# Nanobody variants against a Priestia helix-turn-helix protein

A tyrosine in a loop between two helices marks this site on the target, a helix-turn-helix domain-containing protein from Priestia. Around it lie isoleucines, lysines and acidic side chains. All structures here are computed, and each effect reflects a model's assessment of the interface, with nothing measured.

Target sequence: MFTKPRSKFGRFIDKNGYTQKEISDISKLGKNTVTRLCSDQHYRPRGDTLKKIIILLKKIDKSYKADDFFDI

Starting nanobody (VHH): ELQLVESGGGLVQAGGSLTVSCAASGFTISVSNTGWSRQAPGKERELVAYITISGSTNYEDTVKGRFTISRDNAKNTLYLQMNSLKPEDTAMYYCARANNRSLTDFYWGQGTQVTVSG

Predicted complex (target, then binder):
Amino acid sequence: MFTKPRSKFGRFIDKNGYTQKEISDISKLGKNTVTRLCSDQHYRPRGDTLKKIIILLKKIDKSYKADDFFDI
Amino acid sequence: ELQLVESGGGLVQAGGSLTVSCAASGFTISVSNTGWSRQAPGKERELVAYITISGSTNYEDTVKGRFTISRDNAKNTLYLQMNSLKPEDTAMYYCARANNRSLTDFYWGQGTQVTVSG
Repeated sequence: MFTKPRSKFGRFIDKNGYTQKEISDISKLGKNTVTRLCSDQHYRPRGDTLKKIIILLKKIDKSYKADDFFDI
Repeated sequence: ELQLVESGGGLVQAGGSLTVSCAASGFTISVSNTGWSRQAPGKERELVAYITISGSTNYEDTVKGRFTISRDNAKNTLYLQMNSLKPEDTAMYYCARANNRSLTDFYWGQGTQVTVSG
């Protein structure tokens, strides 16, 4: 693979004009977790991470749910 | 699902002041790049002010020093305070949410009319 993989979530935040640092700051998720969310299509967030993603999505656009992006 | 509702427009004398408001739903203003545009009859819509996620503000040259953009996070509301109004400020004023960082794609409200009479 010659290009860095992007998950559905990674493409979503790119399209909405957010940096990964901004996502980390808004969501209170660590930088490494945000990187994984954006690059690993098969990552299945759970627990506190999933709760923070749900809160984040409501802030960005409440029409989106976590299962739009992750197999959960 | 996203909704922007402007209010507070009206008729004002030249030199006067007016504040327009934009209530947002479906997203949080404080974590978005938002702003105000205007469209005068027969002219293209132009961005007159915006505020970034970090709180940085930017103004079109002809309104700089007269207009102030602000937001109230508790009410999820964006404001434009317009002072020293001129007849050329007459326009429909639209609340905007930027959909990209390059500020070339926006979600717009329905607008509120501001009319400045001399």

Numbering is sequential along each chain and follows no antibody scheme. In the starting model, binder Gly26 and Thr28 of CDR1 form backbone-to-backbone hydrogen bonds with target Lys62 and Lys59. Binder Val31 bonds through its backbone to target Tyr18 and rests against Ile26 and Lys59. Binder Ile53 also meets Tyr18, and binder Leu2 meets target Asp61. In CDR3, Arg97 bonds to the backbone of target Ile60, while Arg101 engages target Gly17 and Glu22.

Each variant is built on and compared with the parent, the best design so far.

## 1. F27Y and R97V

The binder receives F27Y in CDR1 and R97V in CDR3, and the predicted outcome is a steep decline in binding. In the parent, Phe27 grazes the target from Lys58 to Asp61, and Arg97 bonds to target Ile60. The variant cannot be placed reliably. Valine's side chain cannot make that bond, but the two mutations' effects are not separable.

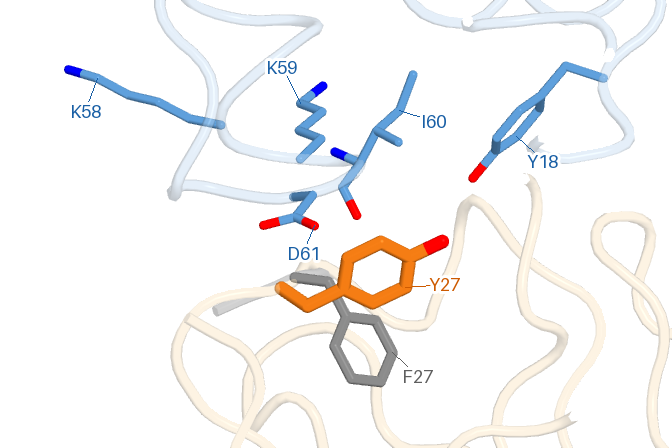
F27Y laid onto the parent's pose near target Tyr18 and Lys58 to Asp61, with the old side chain gray, the new one orange and target residues blue. Here and below, any dashes link polar atoms that lie close in one sampled model; the discussion ignores those that don't recur across predictions.

## 2. G26Q

When G26Q is applied in CDR1, predicted binding stays about the same. Gln26 keeps the backbone bond to target Lys62 and adds side-chain contact with it, to no clear benefit. The parent stays.

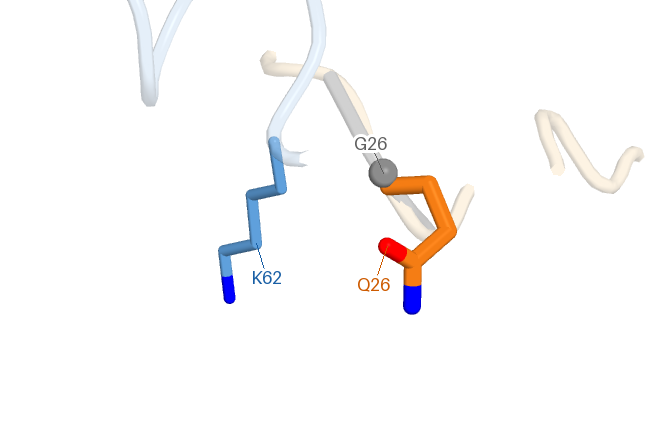
G26Q beside target Lys62.

## 3. F27R

Predicted affinity with F27R is severely compromised. The model finds no dependable pose, so there are no new contacts to inspect. Phe27 lies near target Lys58 and Lys59, where a positive charge may be a poor substitute for an aromatic ring.

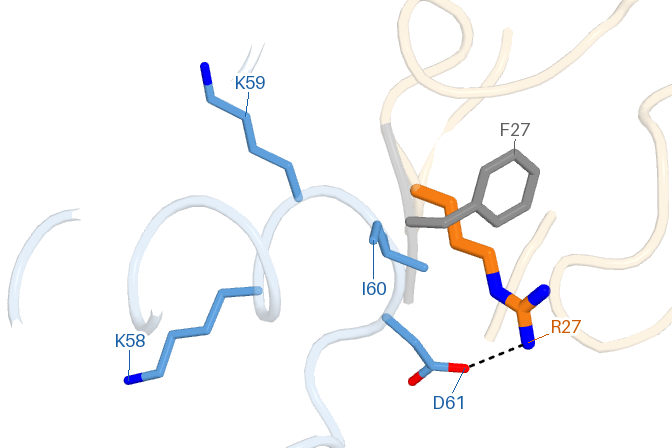
F27R with target Lys58, Lys59, Ile60 and Asp61.

## 4. G26W and R97W

Together, G26W and R97W are expected to make the binder far less potent. The parent bonds to target Lys62 and Ile60 from these positions, whereas the variant has no trustworthy placement. Added bulk or loss of the arginine could be responsible.

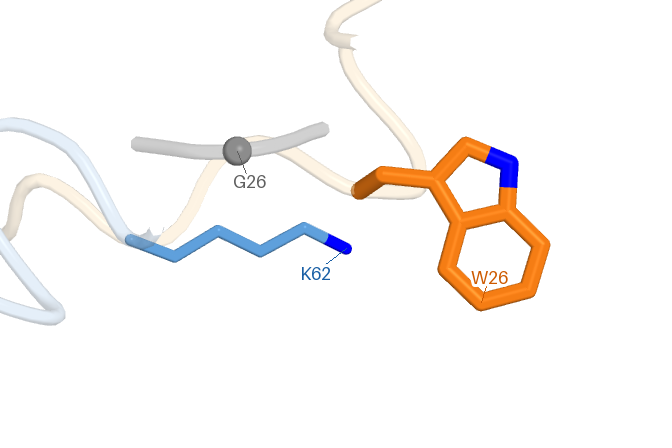
G26W laid onto the parent's pose beside target Lys62.

## 5. G26N

The modelled effect of G26N is target engagement comparable to the parent's. Asn26 retains the backbone bond to target Lys62, and binder Arg97 gains a hydrogen bond to target Asn16. The extra bond brings no evident advantage, and the mutation is not kept.

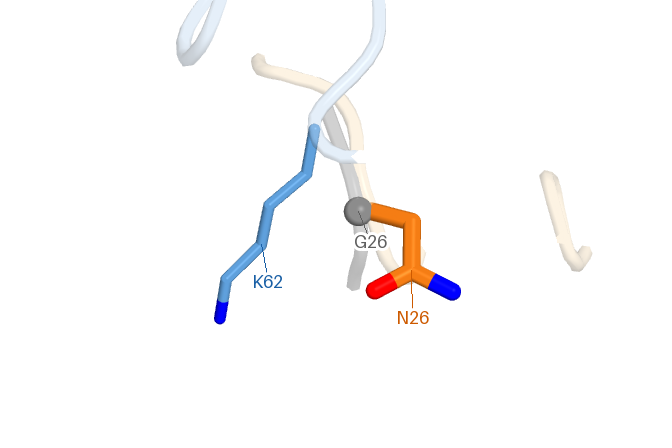
G26N beside target Lys62.

## 6. F27W

Modelling F27W suggests better binding. Like phenylalanine, Trp27 only brushes target Lys58 to Asp61, but binder Val31 now also rests against target Ile60. The larger ring may help indirectly, by settling CDR1 against this nonpolar patch. This variant becomes the parent.

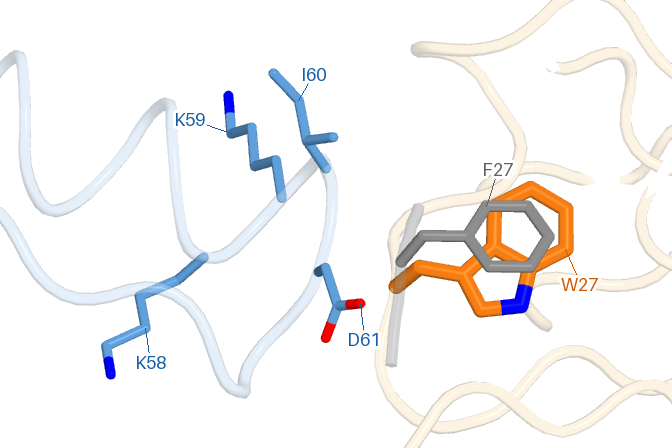
F27W with target Lys58, Lys59, Ile60 and Asp61.

## 7. G26Q

G26Q is made in the Trp27 parent, and the predicted outcome is essentially no change. Glutamine again lies against target Lys62 and preserves the backbone bond, which needs no side chain. The parent is retained.

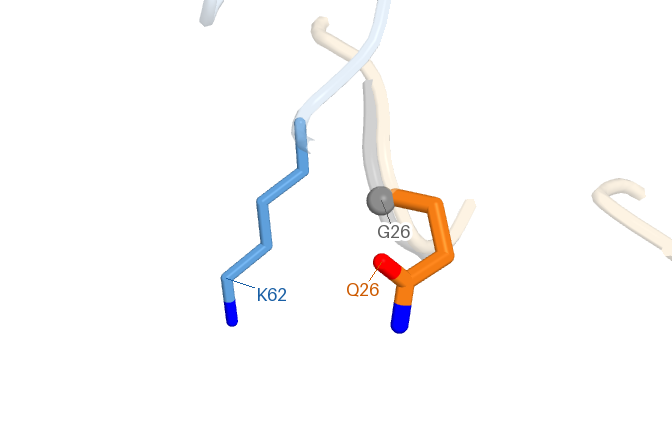
G26Q next to target Lys62.

## 8. S32V

When S32V is applied in CDR1, binding is expected to strengthen. Serine and valine both make only glancing contact with target Tyr18, so the contacts do not explain the gain. A small, branched, nonpolar side chain might steady the loop. Val32 joins Trp27 in the parent.

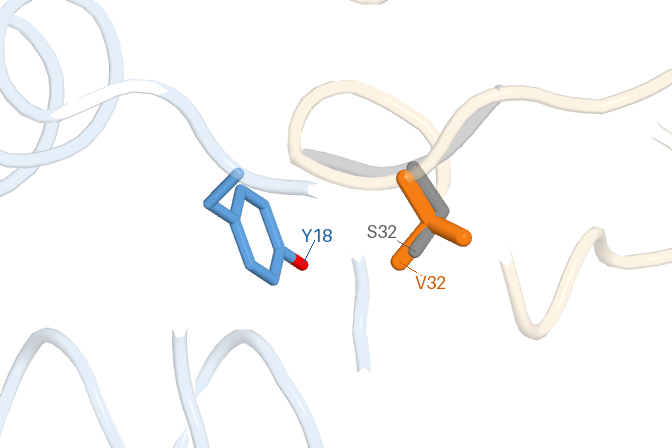
S32V beside target Tyr18.

## 9. N33T

Computed affinity with N33T is about unaltered. Neither residue holds a lasting contact with the target from this CDR1 position, which fits the neutral result. Asn33 stays.

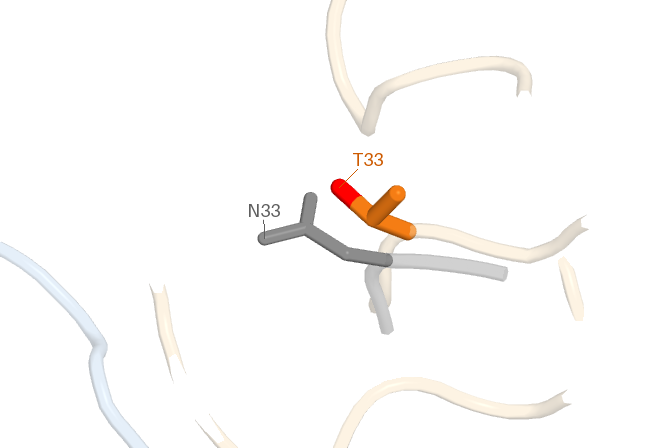
N33T, with no target residue close enough to draw.

## 10. V32W

V32W is predicted to render the binder much less potent. Where Val32 skims target Tyr18, Trp32 presses against target Asn16 and Ile60 and bonds to the Ile60 backbone. Binder Thr28 gains a bond to the backbone of target Lys59, but Arg97 loses its bond to Ile60. The indole may displace the arginine, at a cost that the new contacts do not repay.

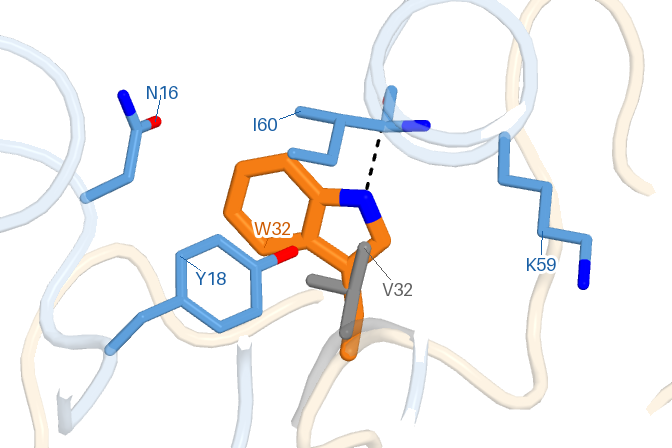
V32W among target Asn16, Tyr18, Lys59 and Ile60.

## 11. R101I

With R101I in CDR3, modelled engagement falls far below the parent's. Arg101 lies against target Gly17, bonds to its backbone and forms a salt bridge with target Glu22. Ile101 keeps no stable contact, probably because it lacks arginine's reach, charge and hydrogen-bond donors.

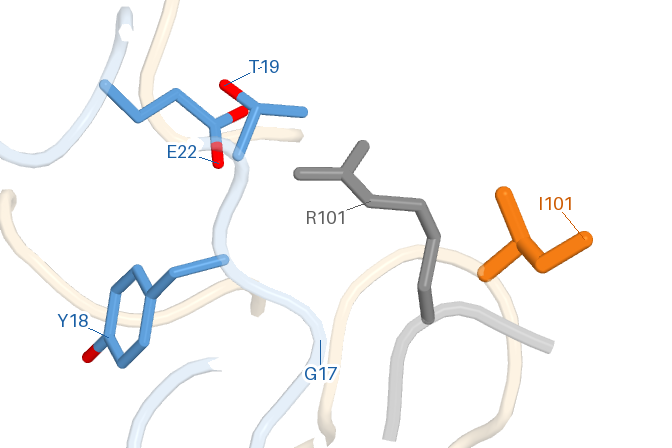
R101I with target Gly17, Tyr18, Thr19 and Glu22.

## 12. G26E and V32Q

Modelling G26E with V32Q suggests much poorer binding. Glu26 keeps the backbone bond to target Lys62, and Gln32 turns a faint contact with target Tyr18 into a hydrogen bond. These contacts do not account for the loss. A longer, polar residue at binder position 32 may unsettle the loop, but neither mutation is tested alone.

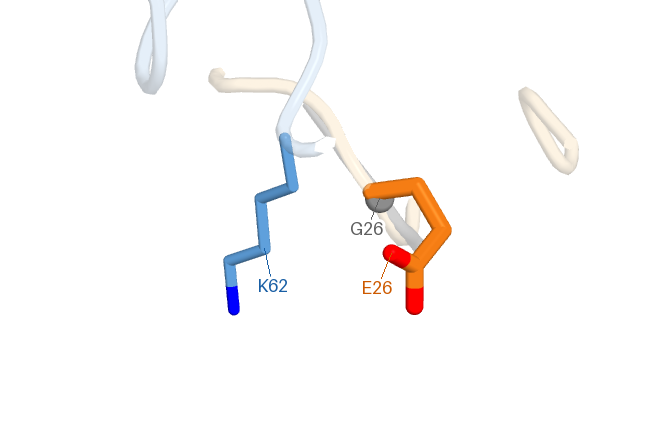
G26E beside target Lys62.

## 13. G26Q and N99R

The binder receives G26Q in CDR1 and N99R in CDR3, and the predicted outcome is improved binding. Gln26 keeps its backbone bond and adds packing against target Lys62. Arg99, like asparagine, only skims target Lys15 and Asn16, while binder Ile53 gains contact with target Ile26.

G26Q alone is neutral in earlier parents, which hints at a role for Arg99 or for the combination, though N99R is not isolated. Both mutations are carried forward.

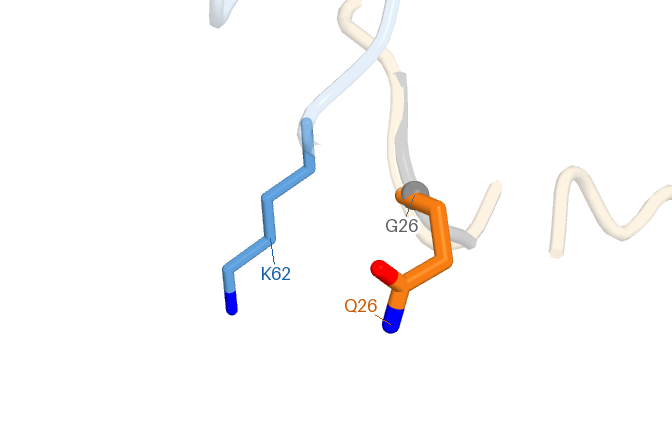
G26Q shown with target Lys62.

## 14. Q26Y and R101H

When Q26Y and R101H are applied, binding is expected to weaken sharply. Tyr26 preserves glutamine's contacts with target Lys62. His101 still touches target Gly17 but loses the hydrogen bond and the Glu22 salt bridge, and binder Ile53 loses contact with target Ile26. Given the R101I result, the shorter, mostly neutral histidine is the likelier cause, although Tyr26 may contribute.

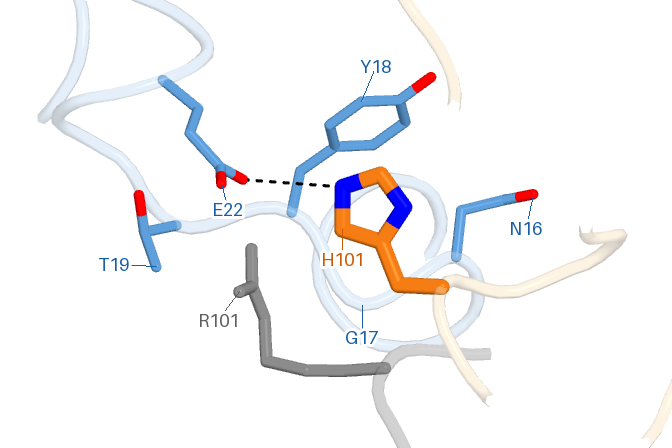
R101H with target Asn16, Gly17, Tyr18, Thr19 and Glu22.

## 15. V31F

Predicted affinity with V31F in CDR1 is heavily compromised. Val31 nestles among target Ile26, Lys59 and Ile60 while its backbone bonds to Tyr18. With Phe31, no credible pose emerges. The space plausibly accommodates valine but is too tight for a phenyl ring.

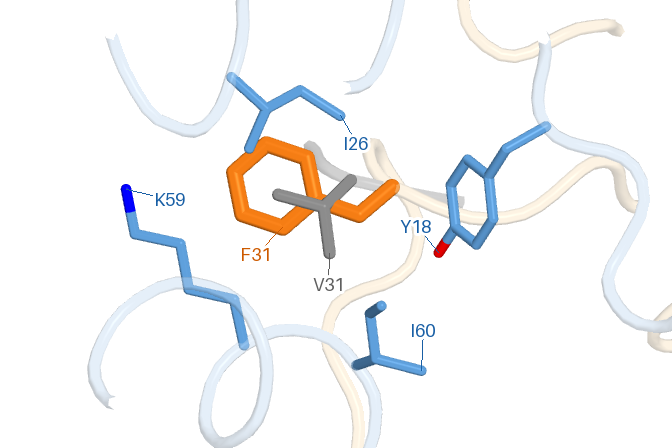
V31F with target Tyr18, Ile26, Lys59 and Ile60.

## 16. T28Q and R99Y

Modelling T28Q with R99Y suggests far poorer binding. Gln28 retains threonine's backbone bond and packing with target Lys59, and Tyr99 remains at the fringe of target Lys15 and Asn16. Binder Ile53 loses contact with target Ile26, but this does little to explain so large a drop or to assign it to either mutation.

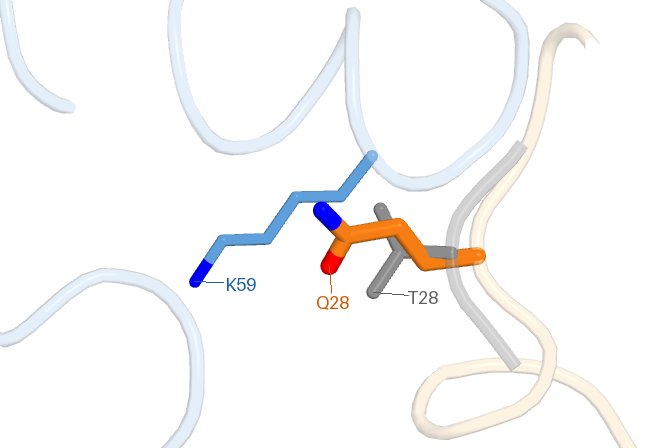
T28Q beside target Lys59.

## The best design

Variant 13 is the best overall. It carries G26Q, F27W, S32V and N99R, has a confidently modelled interface, and is predicted to bind far better than the start.

Final sequence: ELQLVESGGGLVQAGGSLTVSCAASQWTISVVNTGWSRQAPGKERELVAYITISGSTNYEDTVKGRFTISRDNAKNTLYLQMNSLKPEDTAMYYCARARNRSLTDFYWGQGTQVTVSG

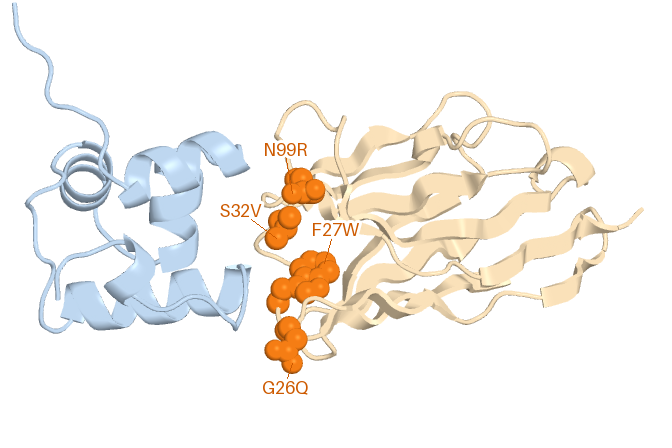
The final complex, with the target pale blue, the binder pale orange and side chains that differ from the start as orange spheres.

## What this target wants

The predictions favor a binder whose backbone at positions 26 and 28 pairs with target Lys62 and Lys59. Position 26 accepts glycine, asparagine or glutamine, while threonine remains the supported choice at 28. Nonpolar contact comes from a compact Val31 against target Ile26 and Ile60, and from Ile53 against target Tyr18 and Ile26.

They also favor two long, positively charged hydrogen-bond donors in CDR3: Arg101 for target Gly17 and Glu22 and, on less direct evidence, Arg97 for the target's Ile60 backbone. At the binder's margins, the preferred residues are tryptophan at 27, valine at 32 and, alongside Gln26, arginine at 99, although each touches the target only lightly.

The models disfavor arginine at binder position 27, bulky rings at 31 or 32, and shorter, uncharged replacements for Arg101. An added contact is not sufficient reason to keep a mutation, especially when an existing bond to the target's backbone is lost with it.